# Mutations in a minibinder against the mitomycin resistance protein

## The starting design

The starting design was a helical minibinder of 91 residues that set its first and fourth helices against the bacterial mitomycin resistance protein. All structures and binding outcomes described here were computed, and none was tested by experiment.

Target sequence: MNPTKVCRTRLYTLTDLPNIGEAMAEDLRLLGYETPQDITGSDPVIMYEMLCAVTGVRQDLCVIDVFWSVTDFLAGQPAQPWWNYTGQRKAYLNEMAKLR

Starting binder sequence: SVPAVEAELREMFRLFFRNEAGVIPSQRKIDRLVERVMRRAAGASPGELKGRVEEVIRSFVEALARIEGIYATEDLIEDLTEMALSVLKEL

Predicted starting complex, target first:
């Protein structure tokens, strides 16, 4: 759903979440998520890694940005466009590369 | 860098159309969209950039709508434009 249309008191299906259309809702179902509440407390980077593993396909890194927008929203942050998370994702992945 | 921005735009355009429009443009169409965005953004003043990028995106979305039968809405064009602008800030 477009983040500007999301209603926090009407979260019934996965497509009620910010930035989740039918294609991303199917990806979330592959991970075993059925309702928005099932995602609460999940790690967006782990979600991305699980999706790559389950599908056998390296997903585009910007999928992390979509998952991060969802997990932040469920943690109480404002709904916002997923491309606002690209900077955070790049900073995180850069820090992880340094730990190797 | 310009190559890194182009690669990121390709990824983000692919995800956007898959998720928001229910259509996956061919890689060739995505490559042409990125090329036109980069060409129109080159040398743009801060006040010109949004209008130049929006013009390219509108033309692409309207052409895609005729071929694929999607609805070319103003919200779709605006969101694509703002997404592309967010990546172009890295230049």
């Amino acid at each position: 759903m477009n983040p500007t249309k999301v209603c926090r008191t009407r979260l019934y299906t996965l497509t009620d979440l910010p930035n989740i259309g039918e294609a991303m809702a199917e990806d979330l179902r592959l991970l075993g998520y059925e309702t928005p509440q099932d995602i609460t407390g999940s790690d967006p980077v782990i979600m991305y890694e699980m999706l790559c593993a389950v599908t056998g396909v390296r997903q585009d890194l910007c999928v992390i940005d979509v998952f991060w927008s969802v997990t932040d929203f469920l943690a109480g942050q404002p709904a916002q466009p997923w491309w606002n998370y690209t900077g955070q994702r790049k900073a995180y992945l850069n820090e992880m590369a340094k730990l190797r | 860098s310009v190559p890194a921005v182009e690669a990121e735009l390709r990824e983000m355009f692919r995800l956007f159309f898959r998720n928001e429009a229910g259509v996956i443009p061919s890689q060739r169409k995505i490559d042409r969209l990125v090329e036109r965005v980069m060409r129109r953004a080159a040398g743009a003043s801060p006040g010109e950039l949004k209008g130049r990028v929006e013009e390219v995106i509108r033309s692409f979305v309207e052409a895609l709508a005729r071929i694929e039968g999607i609805y070319a809405t103003e919200d779709l064009i605006e969101d694509l434009t703002e997404m592309a602008l967010s990546v172009l800030k890295e230049l």

Helix 1 supplied most of the interface. Its Met12, Leu15 and Phe16 covered a hydrophobic patch formed by target Cys62, Val63, Trp82 and Trp83. Around them, binder Glu8, Arg14 and Arg18 formed salt bridges with target Lys90, Asp60 and Asp27, respectively. Binder Glu11 and Asn19 made hydrogen bonds to the target backbone.

From helix 4, Asp79 met target Asn2 and Trp83, Met83 lay against both tryptophans, and Glu90 paired with target Lys90. Each variant below was compared with its parent, the best design at that point.

## Asn19Phe

Carrying Asn19Phe, the binder formed a predicted interaction with the target far weaker than the parent's. On helix 1, binder Asn19 had hydrogen bonded to the backbone of the target's own Asn19 and Gly21 while resting against Met24. Phenylalanine touched target Ala23 and Met24, but its ring could not replace those bonds, which probably explains the loss. Binder Leu15 also lost contact with target Val63, and binder Arg18 with target Ala23.

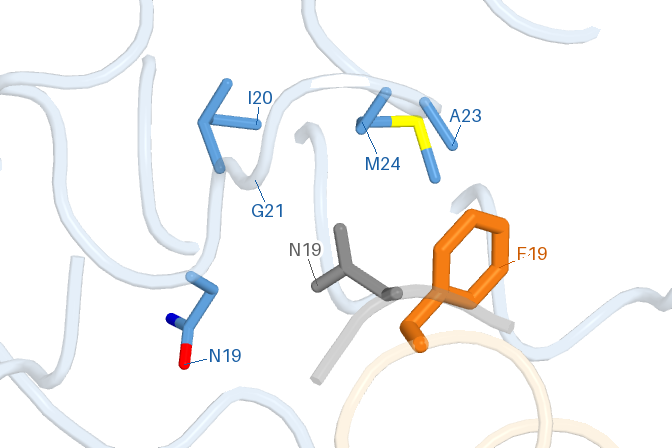
Asn19Phe beside target Asn19, Gly21, Ala23 and Met24, with the old side chain in gray, the new one in orange and target residues in blue. Here and below, any dashes link polar atoms that lie close in one sampled model; a bond that most other predictions lack is treated as absent in the text.

## Leu64Met

Leu64Met was evaluated next, and the variant was predicted to bind about as tightly as the parent. Neither side chain at this helix 3 position made steady contact with the target, so exchanging one hydrophobic residue for another apparently mattered little. The parent was retained.

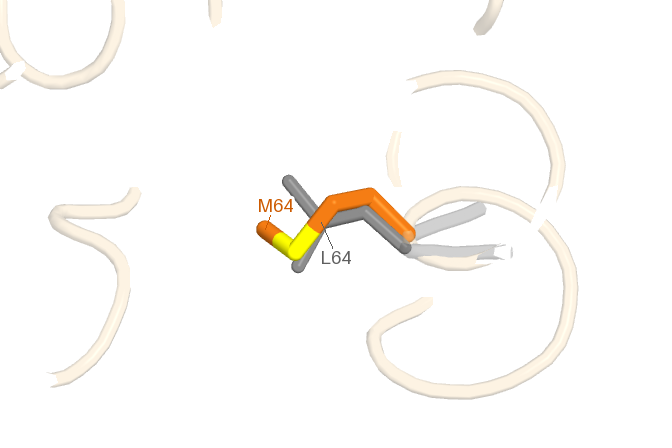
Leu64Met, with no target residue near enough to be drawn.

## Leu15Ile

For Leu15Ile, the prediction was a setback. Leucine on helix 1 had nestled against target Cys62, Val63 and Trp82, and isoleucine kept these partners while adding Asp60. The contacts alone do not explain the decline. Isoleucine branches closer to the backbone, and that shape may have suited the patch less well.

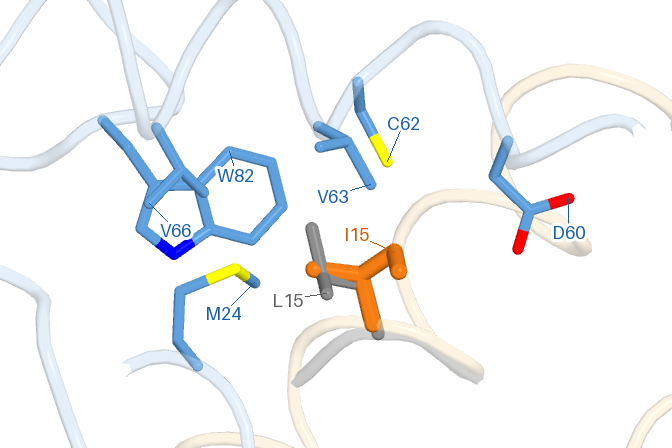
Leu15Ile among target Asp60, Cys62, Val63 and Trp82.

## Glu11Tyr

Glu11Tyr greatly weakened predicted binding. The helix 1 glutamate had lain against target Asp60, despite their shared negative charge, and hydrogen bonded to the backbone of target Leu61. Tyrosine kept only the Asp60 contact, while binder Glu8 gained a salt bridge with target Arg89. Removing a repulsion should ordinarily help, so the bulky ring may have cost more than the change in charge saved.

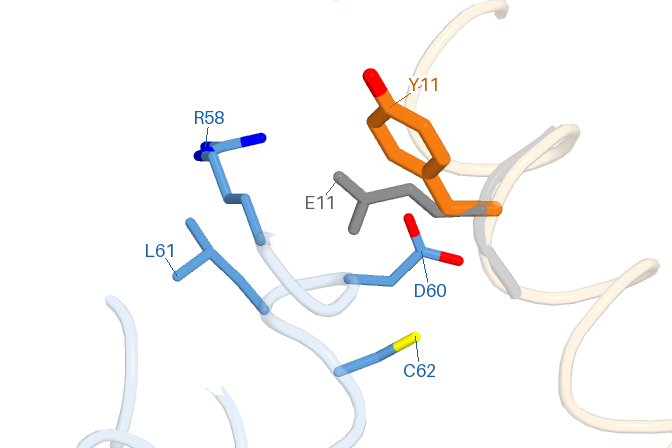
Glu11Tyr beside target Arg58, Asp60, Leu61 and Cys62.

## Asp79Tyr

With Asp79Tyr, the modelled interaction was weaker than the parent's. Aspartate on helix 4 had hydrogen bonded to target Asn2 and touched Trp83. Tyrosine spread across target Asn2, Pro3 and Trp83 and hydrogen bonded to target Asn19, while binder Asp75 gained a salt bridge with target Lys5. The added contacts brought no benefit, perhaps because a large side chain was awkward to accommodate here.

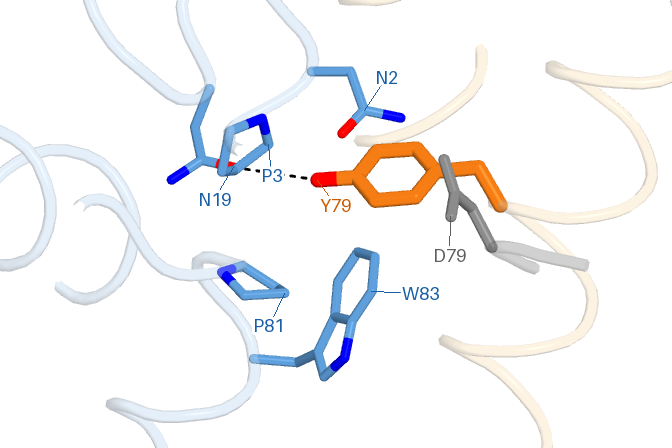
Asp79Tyr with target Asn2, Pro3, Asn19 and Trp83.

## Leu15Met

When Leu15Met was evaluated, the result was a looser predicted binder than the parent. Methionine retained leucine's contacts with target Cys62, Val63 and Trp82 and extended to Met24 and Val66. Binder Glu11 picked up target Leu61, but binder Asn19 lost its contact with target Met24. Together with the isoleucine result, this suggests that leucine's particular shape mattered beyond its hydrophobicity.

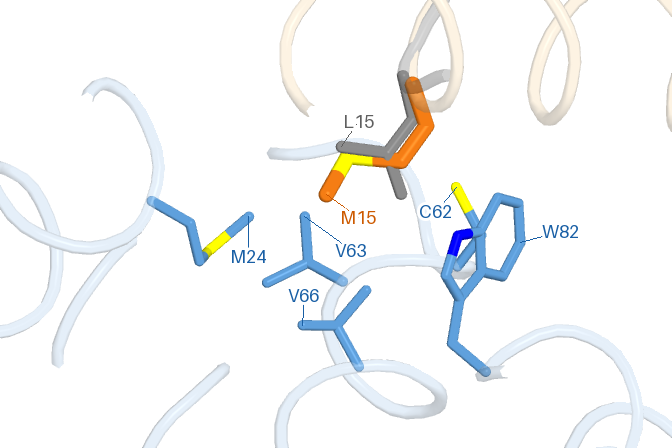
Leu15Met among target Met24, Cys62, Val63, Val66 and Trp82.

## Asp79Ala

Asp79Ala amounted to a neutral change in predicted binding and was not kept. Alanine gave up the hydrogen bond to target Asn2 and only grazed Trp83, while binder Asp75 again paired with target Lys5. Either the aspartate contributed little, or the new salt bridge made up for its removal.

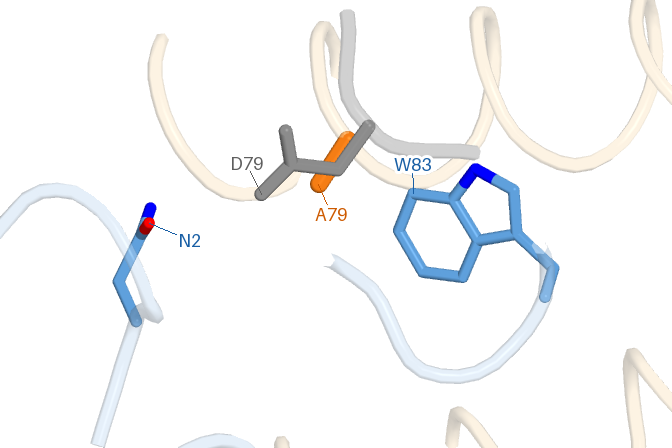
Asp79Ala near target Asn2 and Trp83.

## Thr73Lys

Thr73Lys had essentially no effect on predicted binding, and the parent stayed. Neither threonine nor lysine in this binder loop engaged the target consistently, so the added positive charge presumably had little to act on across the interface.

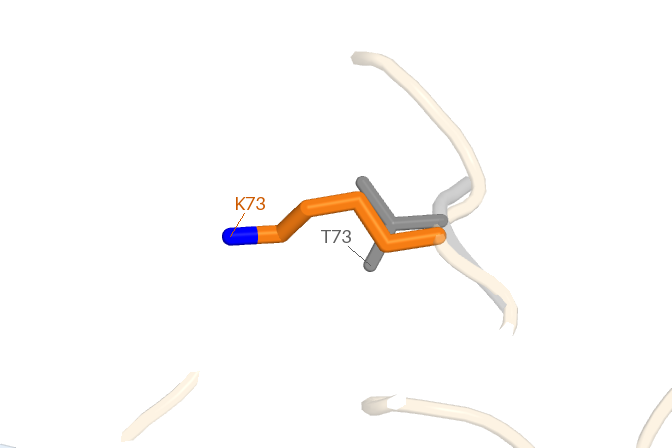
Thr73Lys, with no target residue within drawing range.

## Arg18Ser

Carrying Arg18Ser, the binder was expected to hold the target more weakly than the parent did. Arginine had reached from helix 1 past target Ala23, touching it, to form a salt bridge with Asp27. Serine, short and uncharged, scarcely brushed Ala23. The missing charge pair was the likeliest cause.

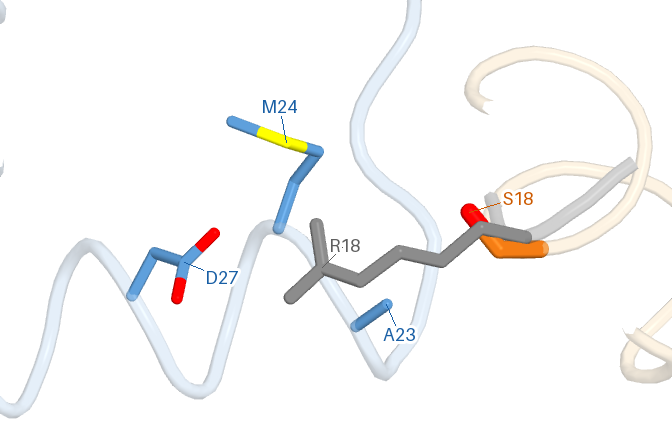
Arg18Ser facing target Ala23, Met24 and Asp27.

## Asn19Tyr

The next mutation was Asn19Tyr, which gave a far looser predicted binder than the parent. Tyrosine lay against target Ala23 and Met24 and hydrogen bonded to Asp27, but the bonds to the backbone of target Asn19 and Gly21 disappeared. Binder Arg18 again lost its contact with target Ala23. Both aromatic replacements thus pointed to a need for a small amide that could approach the target's loop closely.

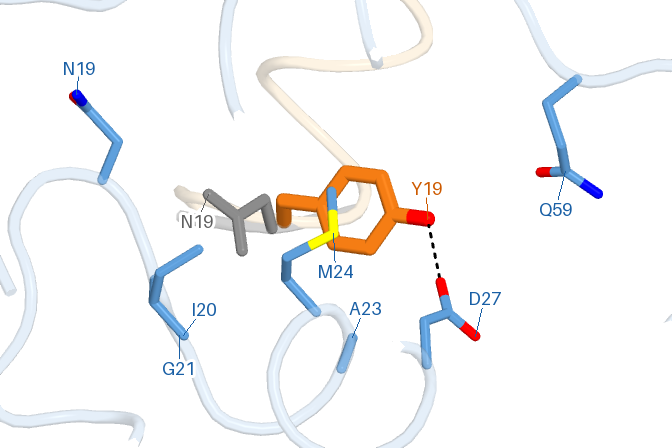
Asn19Tyr with target Asn19, Gly21, Ala23, Met24 and Asp27.

## Arg14Glu

The computed result for Arg14Glu was a large setback. Reversing this helix 1 charge replaced a salt bridge to target Asp60 with two negative groups close together. Binder Glu11 also lost its hydrogen bond to the backbone of target Leu61. With Glu11 already beside that aspartate, another carboxylate probably compounded the repulsion.

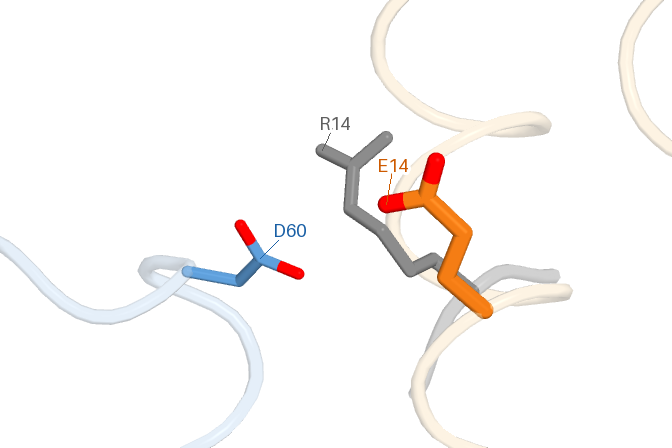
Arg14Glu opposite target Asp60.

## Phe16Ile

Phe16Ile improved predicted binding, and this variant became the parent. Isoleucine on helix 1 contacted target Trp82 and Trp83, just as phenylalanine had. Elsewhere, binder Leu15 reached target Val66 and binder Asp75 paired with target Lys5, while binder Met83 lost contact with target Trp82.

The smaller side chain may have let the binder settle more comfortably against the tryptophans. The Lys5 salt bridge alone is a doubtful explanation, since it had also appeared in variants that did not improve.

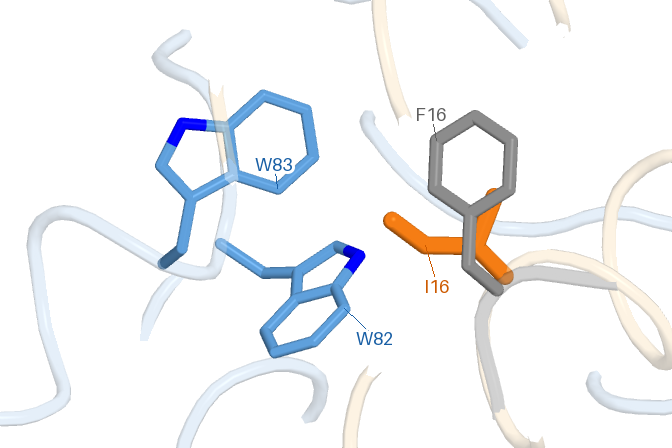
Phe16Ile against target Trp82 and Trp83.

## Asp75Glu

With Asp75Glu, the predicted interaction roughly matched that of the new parent. The longer side chain on helix 4 preserved the salt bridge with target Lys5 and added packing and a hydrogen bond with Asn2. Such polar contacts compete with water and may yield little net gain. Aspartate was retained.

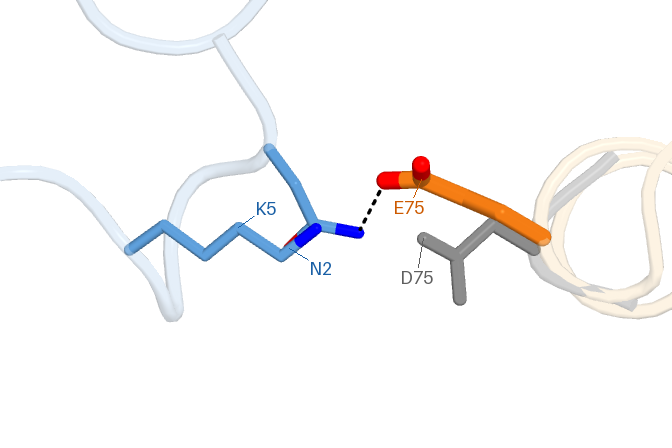
Asp75Glu beside target Asn2 and Lys5.

## Arg18Met

Evaluation of Arg18Met gave a far looser predicted binder than the parent. This variant could not be placed on the target with confidence, so its contacts remain uncertain. Methionine lacks the charge that had paired arginine with target Asp27. As with serine, losing that pair was a plausible cause, though it does not explain why this decline was larger.

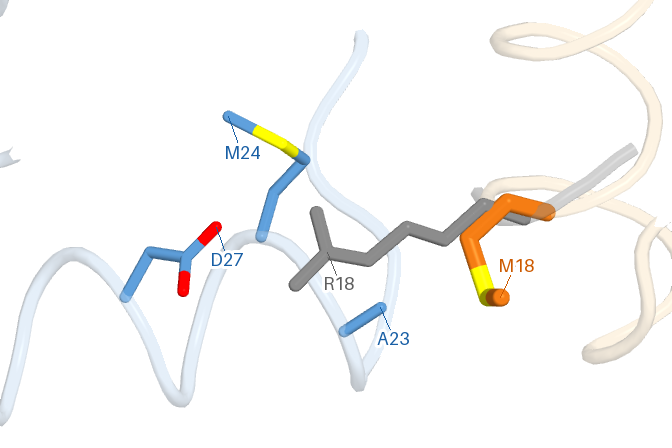
Arg18Met with target Ala23, Met24 and Asp27.

## Asp79Lys

For Asp79Lys, the prediction was a severe setback. In this parent, the aspartate touched only target Trp83, whereas lysine touched Asn2 as well. On helix 1, Met12 exchanged target Trp83 for Thr86, and Leu15 lost target Val66. Since alanine had been tolerated and tyrosine had not, larger side chains here may have disturbed the binder's seating, with the reversed charge possibly adding to the penalty.

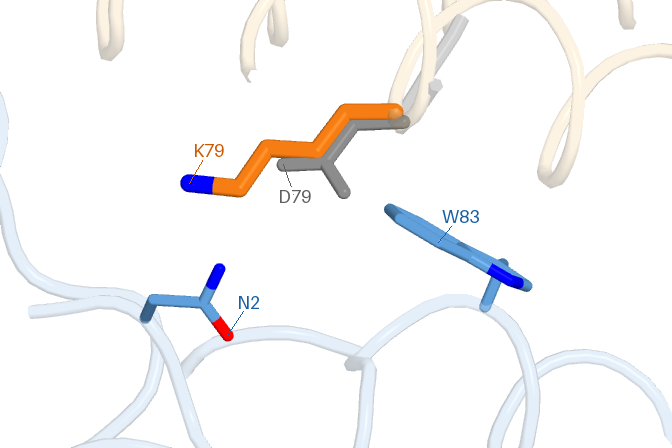
Asp79Lys near target Asn2 and Trp83.

## Glu8Asp

Glu8Asp strengthened predicted binding and was carried forward alongside Phe16Ile. The shorter acid on helix 1 kept the salt bridge with target Lys90, while binder Glu90 lost its own bridge to that lysine. These contacts offer no clear reason for the gain. One possibility is that aspartate, being less flexible, gave up less freedom on forming the pair.

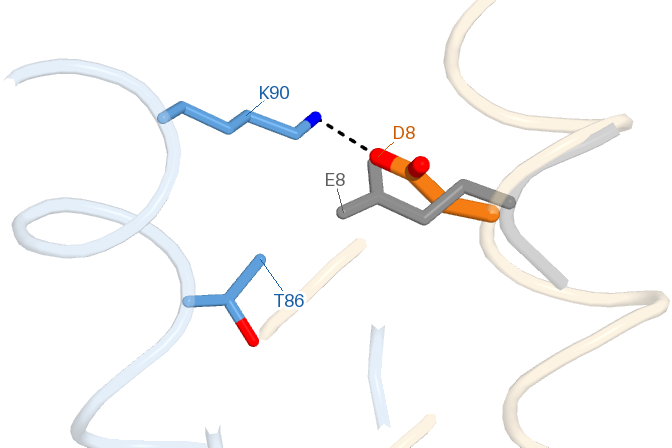
Glu8Asp beside target Thr86 and Lys90.

## Phe13Leu

Carrying Phe13Leu, the binder formed a modelled interaction about equal to the parent's, and the mutation was not kept. Although position 13 lay on helix 1 between interface residues, neither side chain made lasting contact with the target. Neighbours in a helix point in different directions, so their importance to binding can differ sharply.

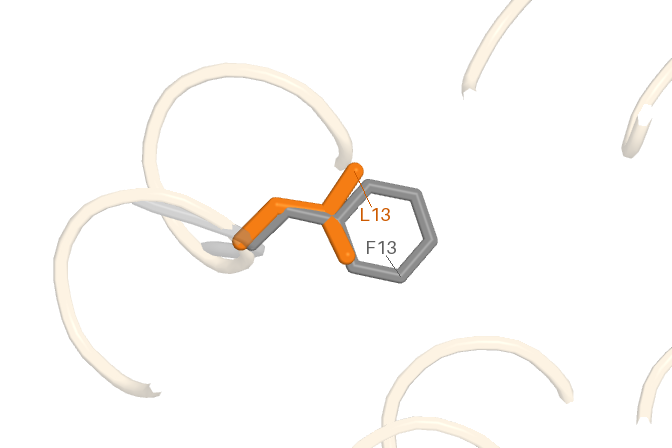
Phe13Leu, with no target residue close enough to appear.

## Arg14Asn

Arg14Asn was then evaluated, and the variant was predicted to bind more loosely than the parent. Asparagine lost the salt bridge with target Asp60 and found no steady partner. Binder Glu11 gained a hydrogen bond to the backbone of target Leu61, while binder Leu15 lost target Val66. Removing the charge at position 14 hurt, and reversing it had hurt more, consistent with a useful attraction to Asp60.

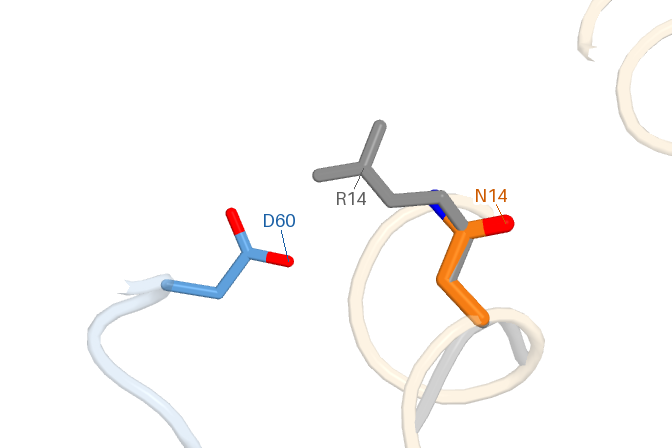
Arg14Asn opposite target Asp60.

## Glu11Pro

The computed result for Glu11Pro was an improvement, and the mutation was kept. In the parent, glutamate had touched target Asp60 and Cys62 and hydrogen bonded to the Cys62 backbone, while holding its charge near that of Asp60. Proline simply rested against Asp60.

Tyrosine had also removed the charge and a backbone bond, yet fared badly, so the benefit probably required a side chain that was compact as well as neutral. Proline often disrupts helices, and its success here should not be generalized to other helical positions.

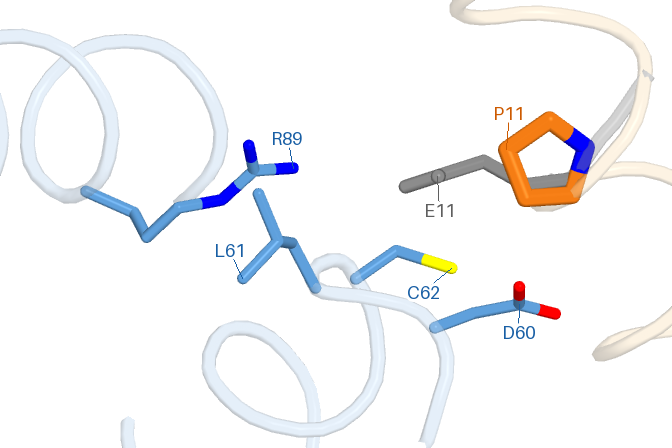
Glu11Pro with target Asp60, Leu61, Cys62 and Arg89.

## Glu8Asp + Glu11Pro + Phe16Ile

The best design overall carried Glu8Asp + Glu11Pro + Phe16Ile, all on helix 1. Its predicted binding was far better than that of the starting design, and its interface was modelled with confidence.

Final binder sequence: SVPAVEADLRPMFRLIFRNEAGVIPSQRKIDRLVERVMRRAAGASPGELKGRVEEVIRSFVEALARIEGIYATEDLIEDLTEMALSVLKEL

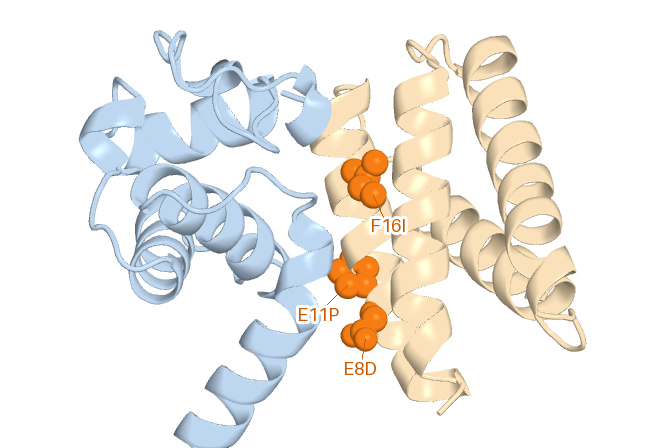
The whole final complex, with the target in pale blue, the binder in pale orange and the side chains changed by Glu8Asp + Glu11Pro + Phe16Ile as orange spheres.

## What this target wants from a binder

The predictions favored a helix presenting well-fitted hydrophobic side chains to target Cys62, Val63, Val66, Trp82 and Trp83. Leucine was preferred to isoleucine or methionine at binder position 15, and isoleucine to phenylalanine at 16. Binder Met12 and Met83 also covered this patch, although neither was varied.

Around that core, they favored arginines at binder positions 14 and 18, paired with target Asp60 and Asp27, and asparagine at 19 to bond with the target's loop backbone. Aspartate was preferred to glutamate at binder position 8, opposite target Lys90, and compact, uncharged proline did best at 11. On helix 4, either acid served at 75 opposite target Lys5, and either aspartate or alanine at 79.

The predictions disfavored aromatic replacements at binder positions 11 and 19, large side chains at 79, and loss of the positive charge at 14 or 18, including an acid at 14 facing target Asp60. Extra contacts alone were a poor guide, and predicted binding appeared to depend more on matching size, shape and charge to each part of the site.